The binder covers a patch of strands and adjoining loops on the carboxypeptidase regulatory-like domain-containing protein of a Gemmatimonadota bacterium. On this surface, an isoleucine, a leucine and a valine lie among glycines, threonines and other polar or charged residues. The binder is a 126-residue nanobody (VHH), numbered sequentially along its chain rather than by an antibody scheme. All structures and effects on binding described here are computed, not measured.

Target sequence: MMRRFPLITLLISVGCSSSSSTEPAACTKEYVYGLHAQITDARNDSAIAQGTILTLQEGSYQEVVTESWDGLMMLGAGERPGEYSVTAERLGYDRWTMSGVEILSDGCHVIPVSLRVQMAPAS

Starting binder sequence: DVQLVESGGGLVQAGGSLRVSCAASGRNFIPVLMGWFRQAPGKEREFVAAIFMRSGNTYYADSVKGRFTISRDSAKNTVYLQMNSLKPEDTAVYYCAAYALDYDPDTGTTTLNLYWGQGTQVTVSS

A model of the two together, with the target as the first chain:
């Protein structure tokens, strides 16, 4: 279960000031990744994002991700909604693939999707 | 066609050092991740080390950490494995492996493909 945060500081007190004329009403300037992939070894759940290549494909659009965070997370589809095929590849592991990964937008930012990528060691 | 060519294998005494290299060549490709596997007689092939060609980030099997160092020359599409403090159990055929992005001009597509070298023998005598 996620920890509770005092979100009241964001939504109630500053809502009035975010109506300034320098931005379209409603959109922040933060950069949001649509895909949050956790990369683990299917046998022991160890974090193996380091050394993994994550590929997102939608039609002719291809995004190859090689950076990881905390050895566990790989991020993609930055502010780009779409329906993706997602492939994870790592030396010594079977290729992992999932199609039909839909990233939506709320009109300002993509809505993140969490994906658990469990990779099987190659025989 | 991407080809991986290993070199630098040989015979070395226990406690010694050896350096192997692997050069990737071909047309319309970009190597992404290059690394080494090894296979001793009667054993399964095992991962040794890998490096991302652009960032230089490295990964090692536990059995070689602190003794082996992988490095790259991305301008030459080449990786090196410096093997120090060698033990008889490091005796194996060492295979270069690479994930590379291939552009196919006939179809206009780019695919990530896995390539293997032919292997180079490393023998560590006691």
């Amino acid at each position: 279960m996620m920890r509770r945060f005092p979100l009241i500081t964001l939504l109630i007190s500053v809502g009035c000031s975010s109506s300034s004329s320098t931005e379209p009403a409603a959109c922040t300037k933060e950069y949001v990744y649509g895909l949050h992939a956790q990369i683990t070894d299917a046998r022991n759940d160890s974090a193996i994002a380091q050394g993994t290549i994550l590929t997102l494909q939608e039609g002719s659009y291809q995004e190859v991700v090689t950076e990881s965070w905390d050895g566990l997370m790989m991020l993609g589809a930055g502010e780009r909604p779409g329906e993706y095929s997602v492939t994870a590849e790592r030396l010594g592991y079977d290729r992992w693939t999932m199609s039909g990964v839909e990233i939506l937008s709320d009109g300002c930012h993509v809505i993140p999707v969490s994906l658990r990528v469990q990779m099987a060691p190659a025989s | 066609d991407v080809q991986l060519v290993e070199s630098g294998g040989g015979l070395v005494q226990a406690g010694g050092s050896l350096r192997v290299s692997c050069a990737a060549s071909g047309r319309n490709f970009i190597p992404v991740l290059m690394g080494w596997f090894r296979q001793a007689p009667g054993k399964e092939r095992e991962f040794v080390a890998a490096i991302f060609m652009r960032s230089g980030n490295t990964y090692y099997a536990d059995s070689v950490k602190g003794r082996f160092t992988i490095s790259r020359d991305s301008a030459k599409n080449t990786v090196y494995l410096q093997m120090n403090s060698l033990k008889p159990e490091d005796t194996a055929v060492y295979y270069c492996a690479a994930y590379a992005l291939d552009y196919d001009p006939d179809t206009g597509t780019t695919t990530l493909n896995l390539y293997w070298g032919q292997g180079t023998q490393v023998t560590v005598s006691s």

In the starting model, target Ile53 is contacted by binder Val32 and Leu33 from CDR1 and by Tyr99 and Leu112 from CDR3. Target Leu91 meets binder Leu33, Tyr99 and the framework residue Phe37. The binder's CDR2 rests against target Gly51 through Phe52 and Tyr59, while its Leu101 and Thr110 reach target Val64 and Gln62, respectively. Each round mutates the parent sequence, meaning the best design up to that point, and is judged against it.

Round 1 assesses the A97T variant, which is predicted to bind far less strongly than the parent sequence. Binder Ala97, at the base of CDR3, only grazes target Leu91, and with threonine there the complex cannot be modelled reliably. A larger, branched side chain bearing a hydroxyl may not fit the space that the methyl group occupies. Ala97 is retained.

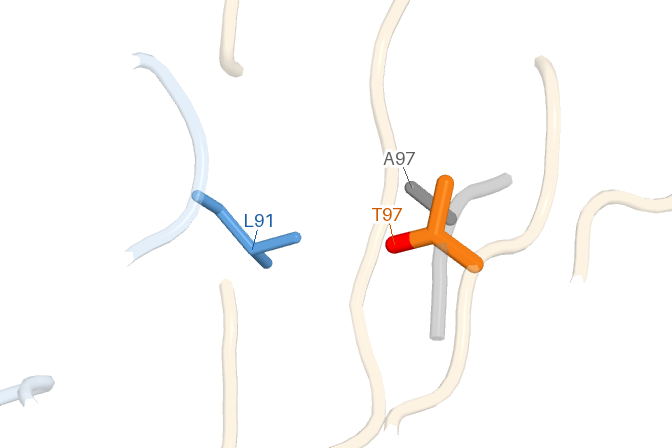
The A97T mutation beside target Leu91, with the old side chain in gray, the new one in orange and the target residue in blue. The close-ups each come from a single predicted structure, whose polar contacts are dashed; some don't hold up in repeat predictions, and the text doesn't count them.

Round 2 tests Y59R; should it be adopted, the target is expected to be held far more weakly. In CDR2, Tyr59 lies against target Gly51 and forms a hydrogen bond to its backbone, whereas the arginine variant has no dependable binding geometry. A flexible, charged side chain is plausibly a poor cover for this stretch of exposed backbone. The mutation is discarded.

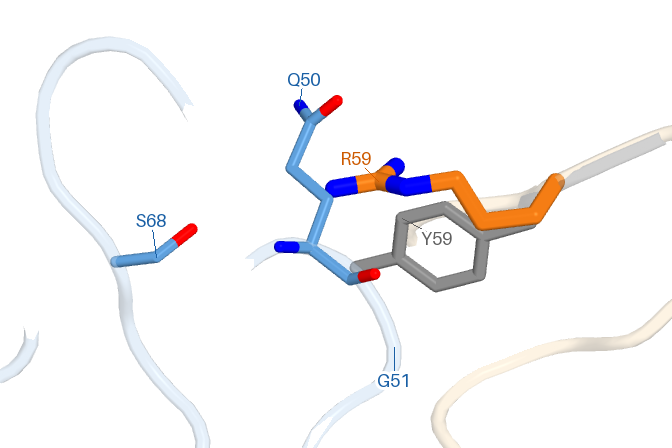
The Y59R variant superposed on the parent's pose, with target Gln50, Gly51 and Ser68.

In round 3, the T58N variant gains predicted affinity. Thr58 of CDR2 has no persistent contact with the target, and Asn58 just reaches target Gln50. Meanwhile, the hydrogen bond from binder Tyr59 to the backbone of target Gly51 disappears. These contacts do not readily explain the gain, although asparagine may suit the local backbone conformation better than threonine. T58N enters the parent sequence.

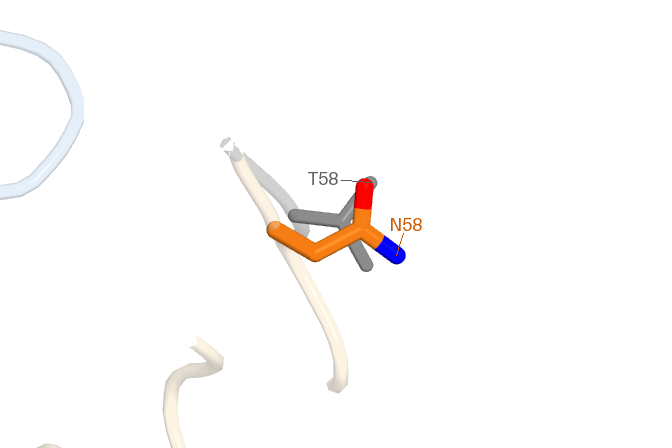
The T58N mutation, with no target residue near enough to be drawn.

Round 4 combines A97V and Y99N, and one would expect this variant to bind far more weakly than the parent sequence. Before mutation, binder Ala97 brushes target Leu91, and Tyr99 spans target Ile53, Glu89, Arg90 and Leu91. Afterwards, no convincing bound arrangement emerges. Asparagine is probably too small and polar to replace the ring, and valine may crowd position 97, but their effects cannot be separated. Neither is kept.

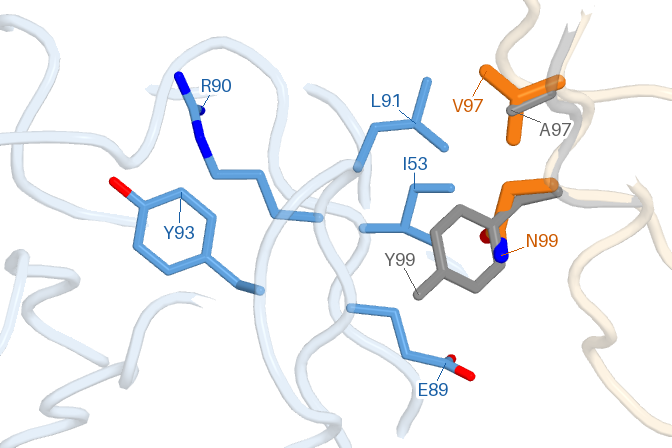
The A97V and Y99N variant overlaid on the parent's pose, with target Ile53, Glu89, Arg90, Leu91 and Tyr93.

In round 5, T110K probably impairs binding. Thr110 of CDR3 hydrogen-bonds to target Gln62 through its own backbone and also packs against that residue. Lys110 preserves the bond, which needs no particular side chain, but loses the packing, and binder Leu112 loses its contact with target Glu89. The compact threonine may help to seat this part of the loop, and it stays in place.

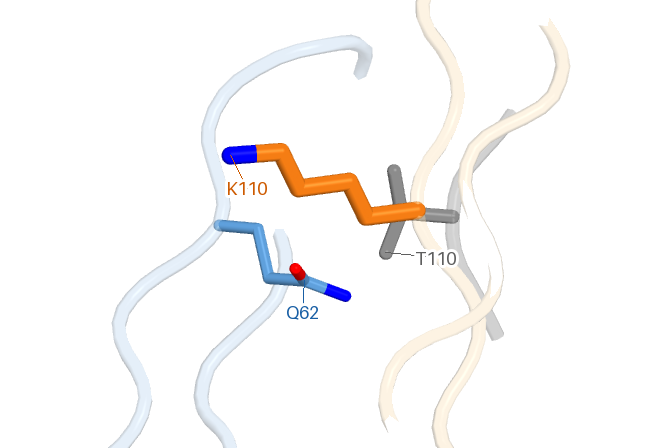
The T110K mutation next to target Gln62.

Round 6 examines L112Q, and the variant is computed to bind much less strongly than the parent sequence. Leu112 of CDR3 sits against target Ile53 and Glu89, while the glutamine variant cannot be placed on the target with confidence. An amide pressed against isoleucine would give up hydrogen bonds to water without replacing them, which may account for the loss. Leu112 is retained.

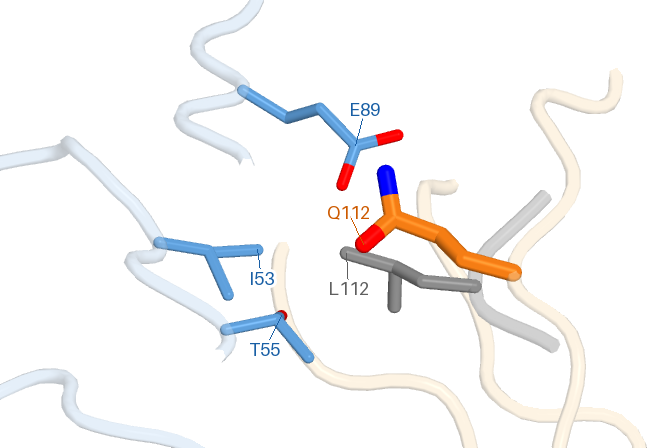
The L112Q variant superposed on the parent's pose, with target Ile53, Thr55 and Glu89.

If L33M and Y99M are adopted together, as in round 7, the target is predicted to be held much more weakly. Binder Leu33 and Tyr99 both contact target Ile53 and Leu91, with the tyrosine also covering Glu89 and Arg90. The double mutant yields no reliable complex. Since methionine is nonpolar but flexible, the result suggests that shape matters as well as hydrophobicity at one or both positions. The parent sequence is unchanged.

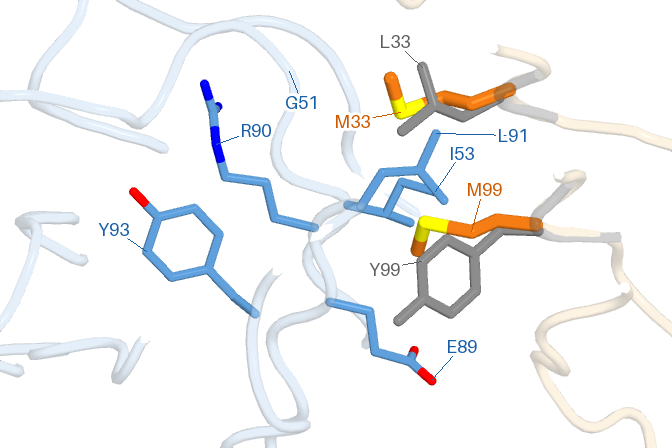
The L33M and Y99M variant overlaid on the parent's pose, with target Gly51, Ile53, Glu89, Arg90, Leu91 and Tyr93.

In round 8, the Y59L variant gains affinity in the model. Binder Tyr59 at this stage packs against target Gly51 and Arg90, whereas Leu59 makes only glancing contact with these residues and with Gln50. Closer packing therefore does not explain the result. Taken with the arginine variant, it suggests that this position suits an uncharged, fairly nonpolar side chain but does not need a ring. Y59L is carried forward alongside T58N.

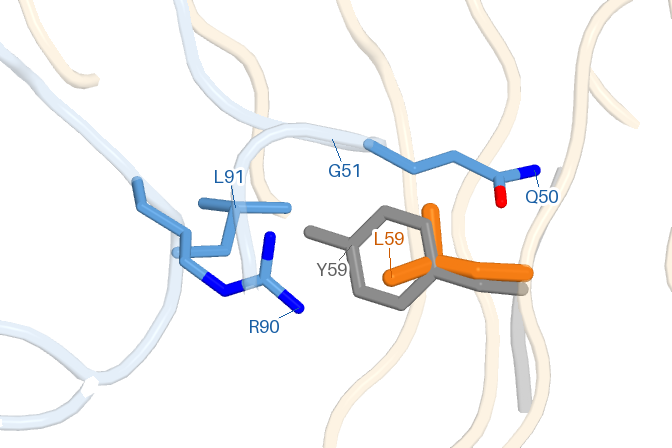
The Y59L mutation with target Gln50, Gly51, Arg90 and Leu91.

Round 9 pairs Y99F with A100V, and the variant would be expected to bind more tightly than the parent sequence. Binder Phe99 covers target Ile53, Glu89, Arg90 and Leu91 just as tyrosine does, and neither alanine nor valine at the neighbouring CDR3 position makes a lasting target contact. Removing the hydroxyl could make the ring easier to bury, or valine could stiffen the loop; the unchanged contacts do not distinguish these possibilities. Both mutations join the parent sequence.

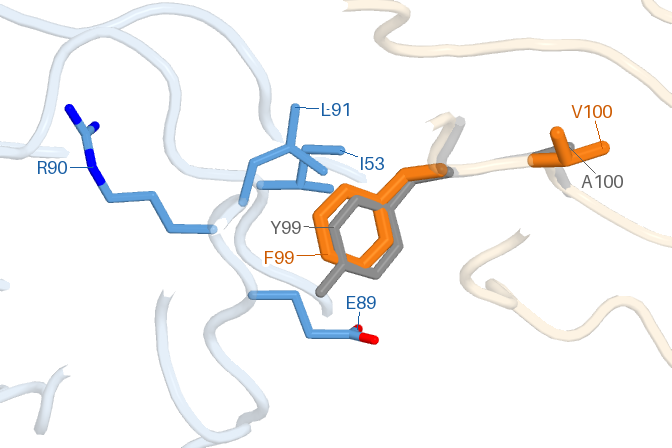
The Y99F and A100V mutations with target Ile53, Glu89, Arg90 and Leu91.

In round 10, the combination of L59Y and F99Y is predicted to impair binding. Binder Leu59 now rests on target Gly51, and restoring tyrosine adds a contact with target Arg90, while either ring at position 99 meets the same partners. Because Val100 is present in both designs, at least one of Leu59 and Phe99 appears preferable to tyrosine, though the comparison does not show which. Both reversions are rejected.

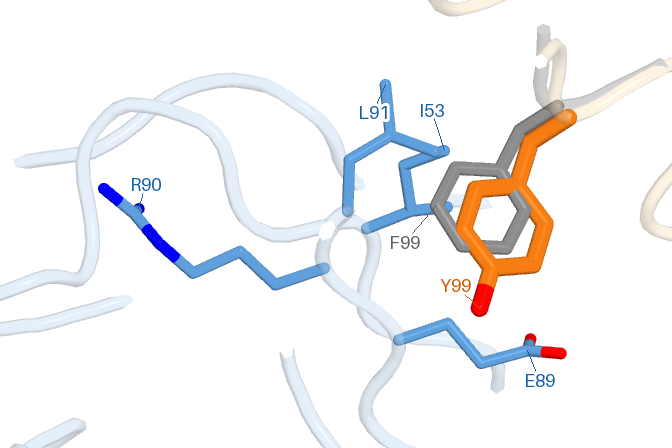
The F99Y mutation with target Ile53, Glu89, Arg90 and Leu91.

Round 11 assesses L101T with L112F, a variant modelled as binding far less strongly than the parent sequence. In the parent's CDR3, Leu101 lies on target Val64, and Leu112 on target Ile53 and Glu89. The variant has no well-defined placement. Threonine may offer too little nonpolar surface to the valine, phenylalanine may be too bulky beside the isoleucine, or both. The two leucines remain.

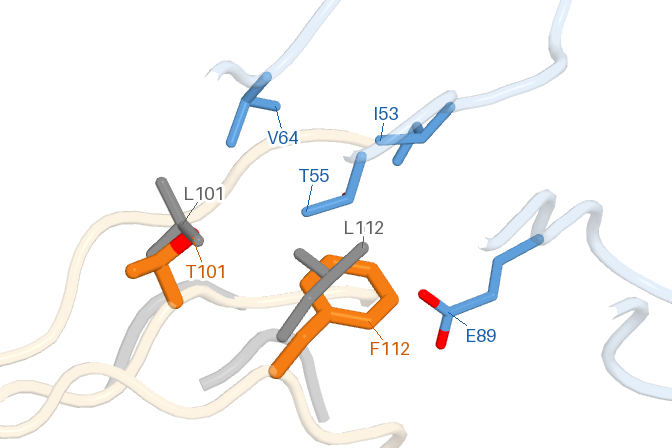
The L101T and L112F variant superposed on the parent's pose, with target Ile53, Thr55, Val64 and Glu89.

Round 12 introduces L33I; should it be adopted, the target is expected to be held more tightly. In CDR1, Ile33 keeps the contacts that leucine makes with target Ile53 and Leu91 and adds one with Gly51. The two side chains are isomers, so the gain plausibly reflects fit, with the branch nearer the backbone filling space beside the target's glycine. L33I is incorporated into the parent sequence.

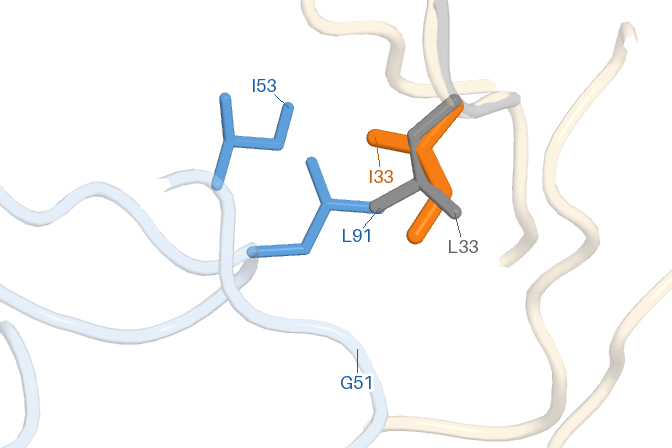
The L33I mutation with target Gly51, Ile53 and Leu91.

In round 13, the F99S variant suffers a large loss of predicted affinity. Binder Phe99 bridges target Ile53 and the segment from Glu89 to Leu91, and with serine in its place no trustworthy complex is obtained. This single mutation isolates the importance of position 99, where a small polar side chain probably leaves a gap in the middle of the interface. Phe99 is retained.

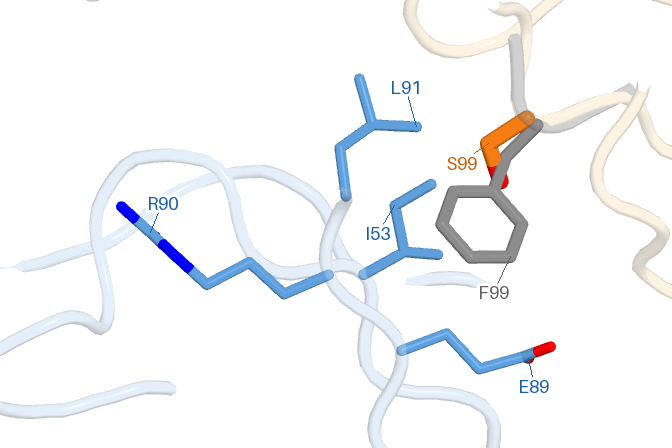
The F99S variant overlaid on the parent's pose, with target Ile53, Glu89, Arg90 and Leu91.

Round 14 couples F99S with L101Y, and one would expect much weaker binding than with the parent sequence. Binder Leu101 by now only skims target Val64, while Phe99 keeps its broad contact around target Ile53 and Leu91. The variant's position on the target is uncertain. Serine alone suffices for a large predicted loss, and a ring at position 101 evidently does not make up for it. Neither mutation is kept.

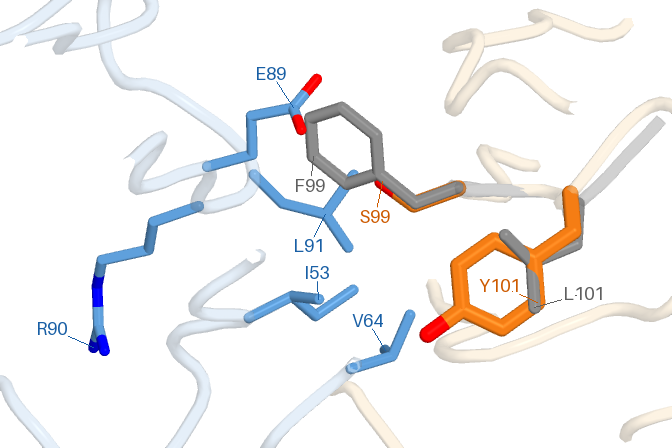
The F99S and L101Y variant superposed on the parent's pose, with target Ile53, Val64, Glu89, Arg90 and Leu91.

In round 15, F99S together with L114V is predicted to impair binding severely. Leu114 of CDR3 makes marginal contact with target Leu91, one of the residues under binder Phe99, and the variant again lacks a credible bound model. Loss of the ring could explain the whole result, so little can be inferred about valine at position 114. The parent sequence stands.

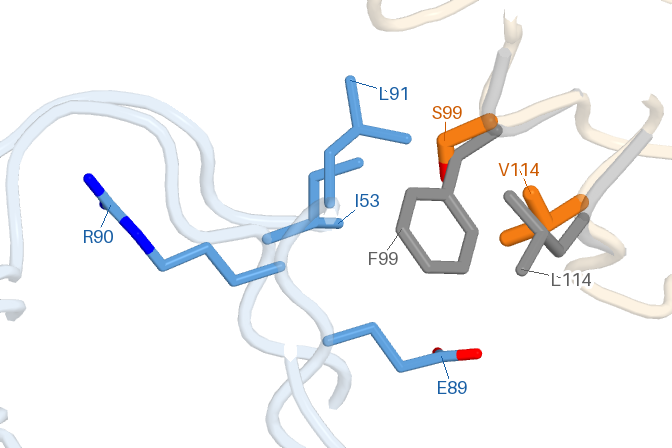
The F99S and L114V variant overlaid on the parent's pose, with target Ile53, Glu89, Arg90 and Leu91.

Round 16 evaluates A97K with F99H, and the variant is computed to bind far less strongly than the parent sequence. In the parent, Ala97 lightly touches target Leu91, and Phe99 covers target Ile53 and Glu89 to Leu91. The variant docks differently: its Lys97 forms a salt bridge with target Glu67, its His99 hydrogen-bonds to target Tyr33 and Glu67, and both lean on target Trp69. These new interactions apparently do not compensate for the original nonpolar packing. Both mutations are discarded.

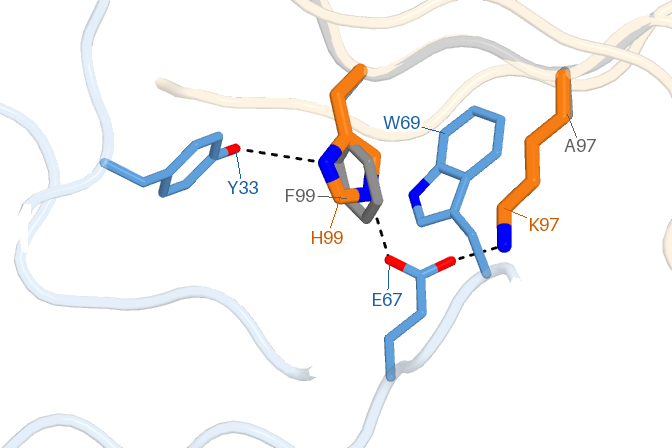
The A97K and F99H mutations, with the parent binder superposed on the new pose beside target Tyr33, Glu67 and Trp69.

The best design overall is that of round 12, which carries L33I, T58N, Y59L, Y99F and A100V. It is predicted to bind far better than the starting nanobody, and its interface is modelled with confidence.

Final binder sequence: DVQLVESGGGLVQAGGSLRVSCAASGRNFIPVIMGWFRQAPGKEREFVAAIFMRSGNNLYADSVKGRFTISRDSAKNTVYLQMNSLKPEDTAVYYCAAFVLDYDPDTGTTTLNLYWGQGTQVTVSS

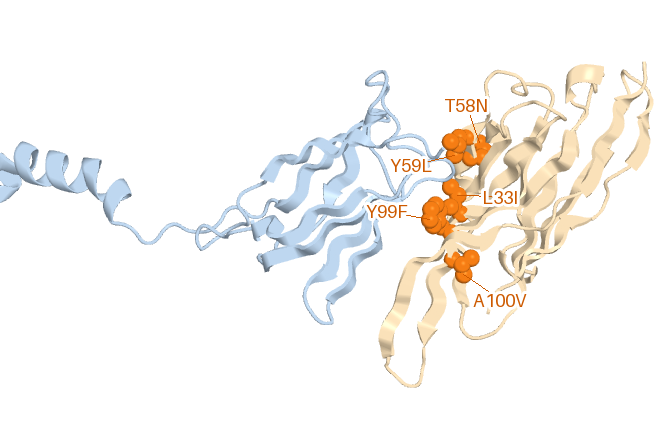
The whole final complex, with the target in pale blue, the binder in pale orange and the side chains that differ from the start as orange spheres.

The predictions favor a binder that covers target Ile53 and Leu91 with closely fitting nonpolar side chains. On the binder, this means an aromatic ring at position 99, phenylalanine in the best design, together with isoleucine in preference to leucine at 33 and leucine at 112. Binder Val32, Phe37 and Phe52 complete the packing, although no mutation tests them. Toward the edges, the models favor leucine at 59, asparagine at 58 and threonine at 110; in the final complex, the latter two hydrogen-bond through their backbones to target Gln50 and Gln62, respectively. Val100 accompanies Phe99 without a demonstrated contribution of its own, and position 97 is best left as alanine.

The predictions disfavor small or polar replacements for the ring at binder position 99, glutamine at 112, added bulk at 97, and long, positively charged side chains at 59 or 110. Preserving the fit over the target's hydrophobic patch appears to matter more than adding hydrogen bonds or salt bridges elsewhere.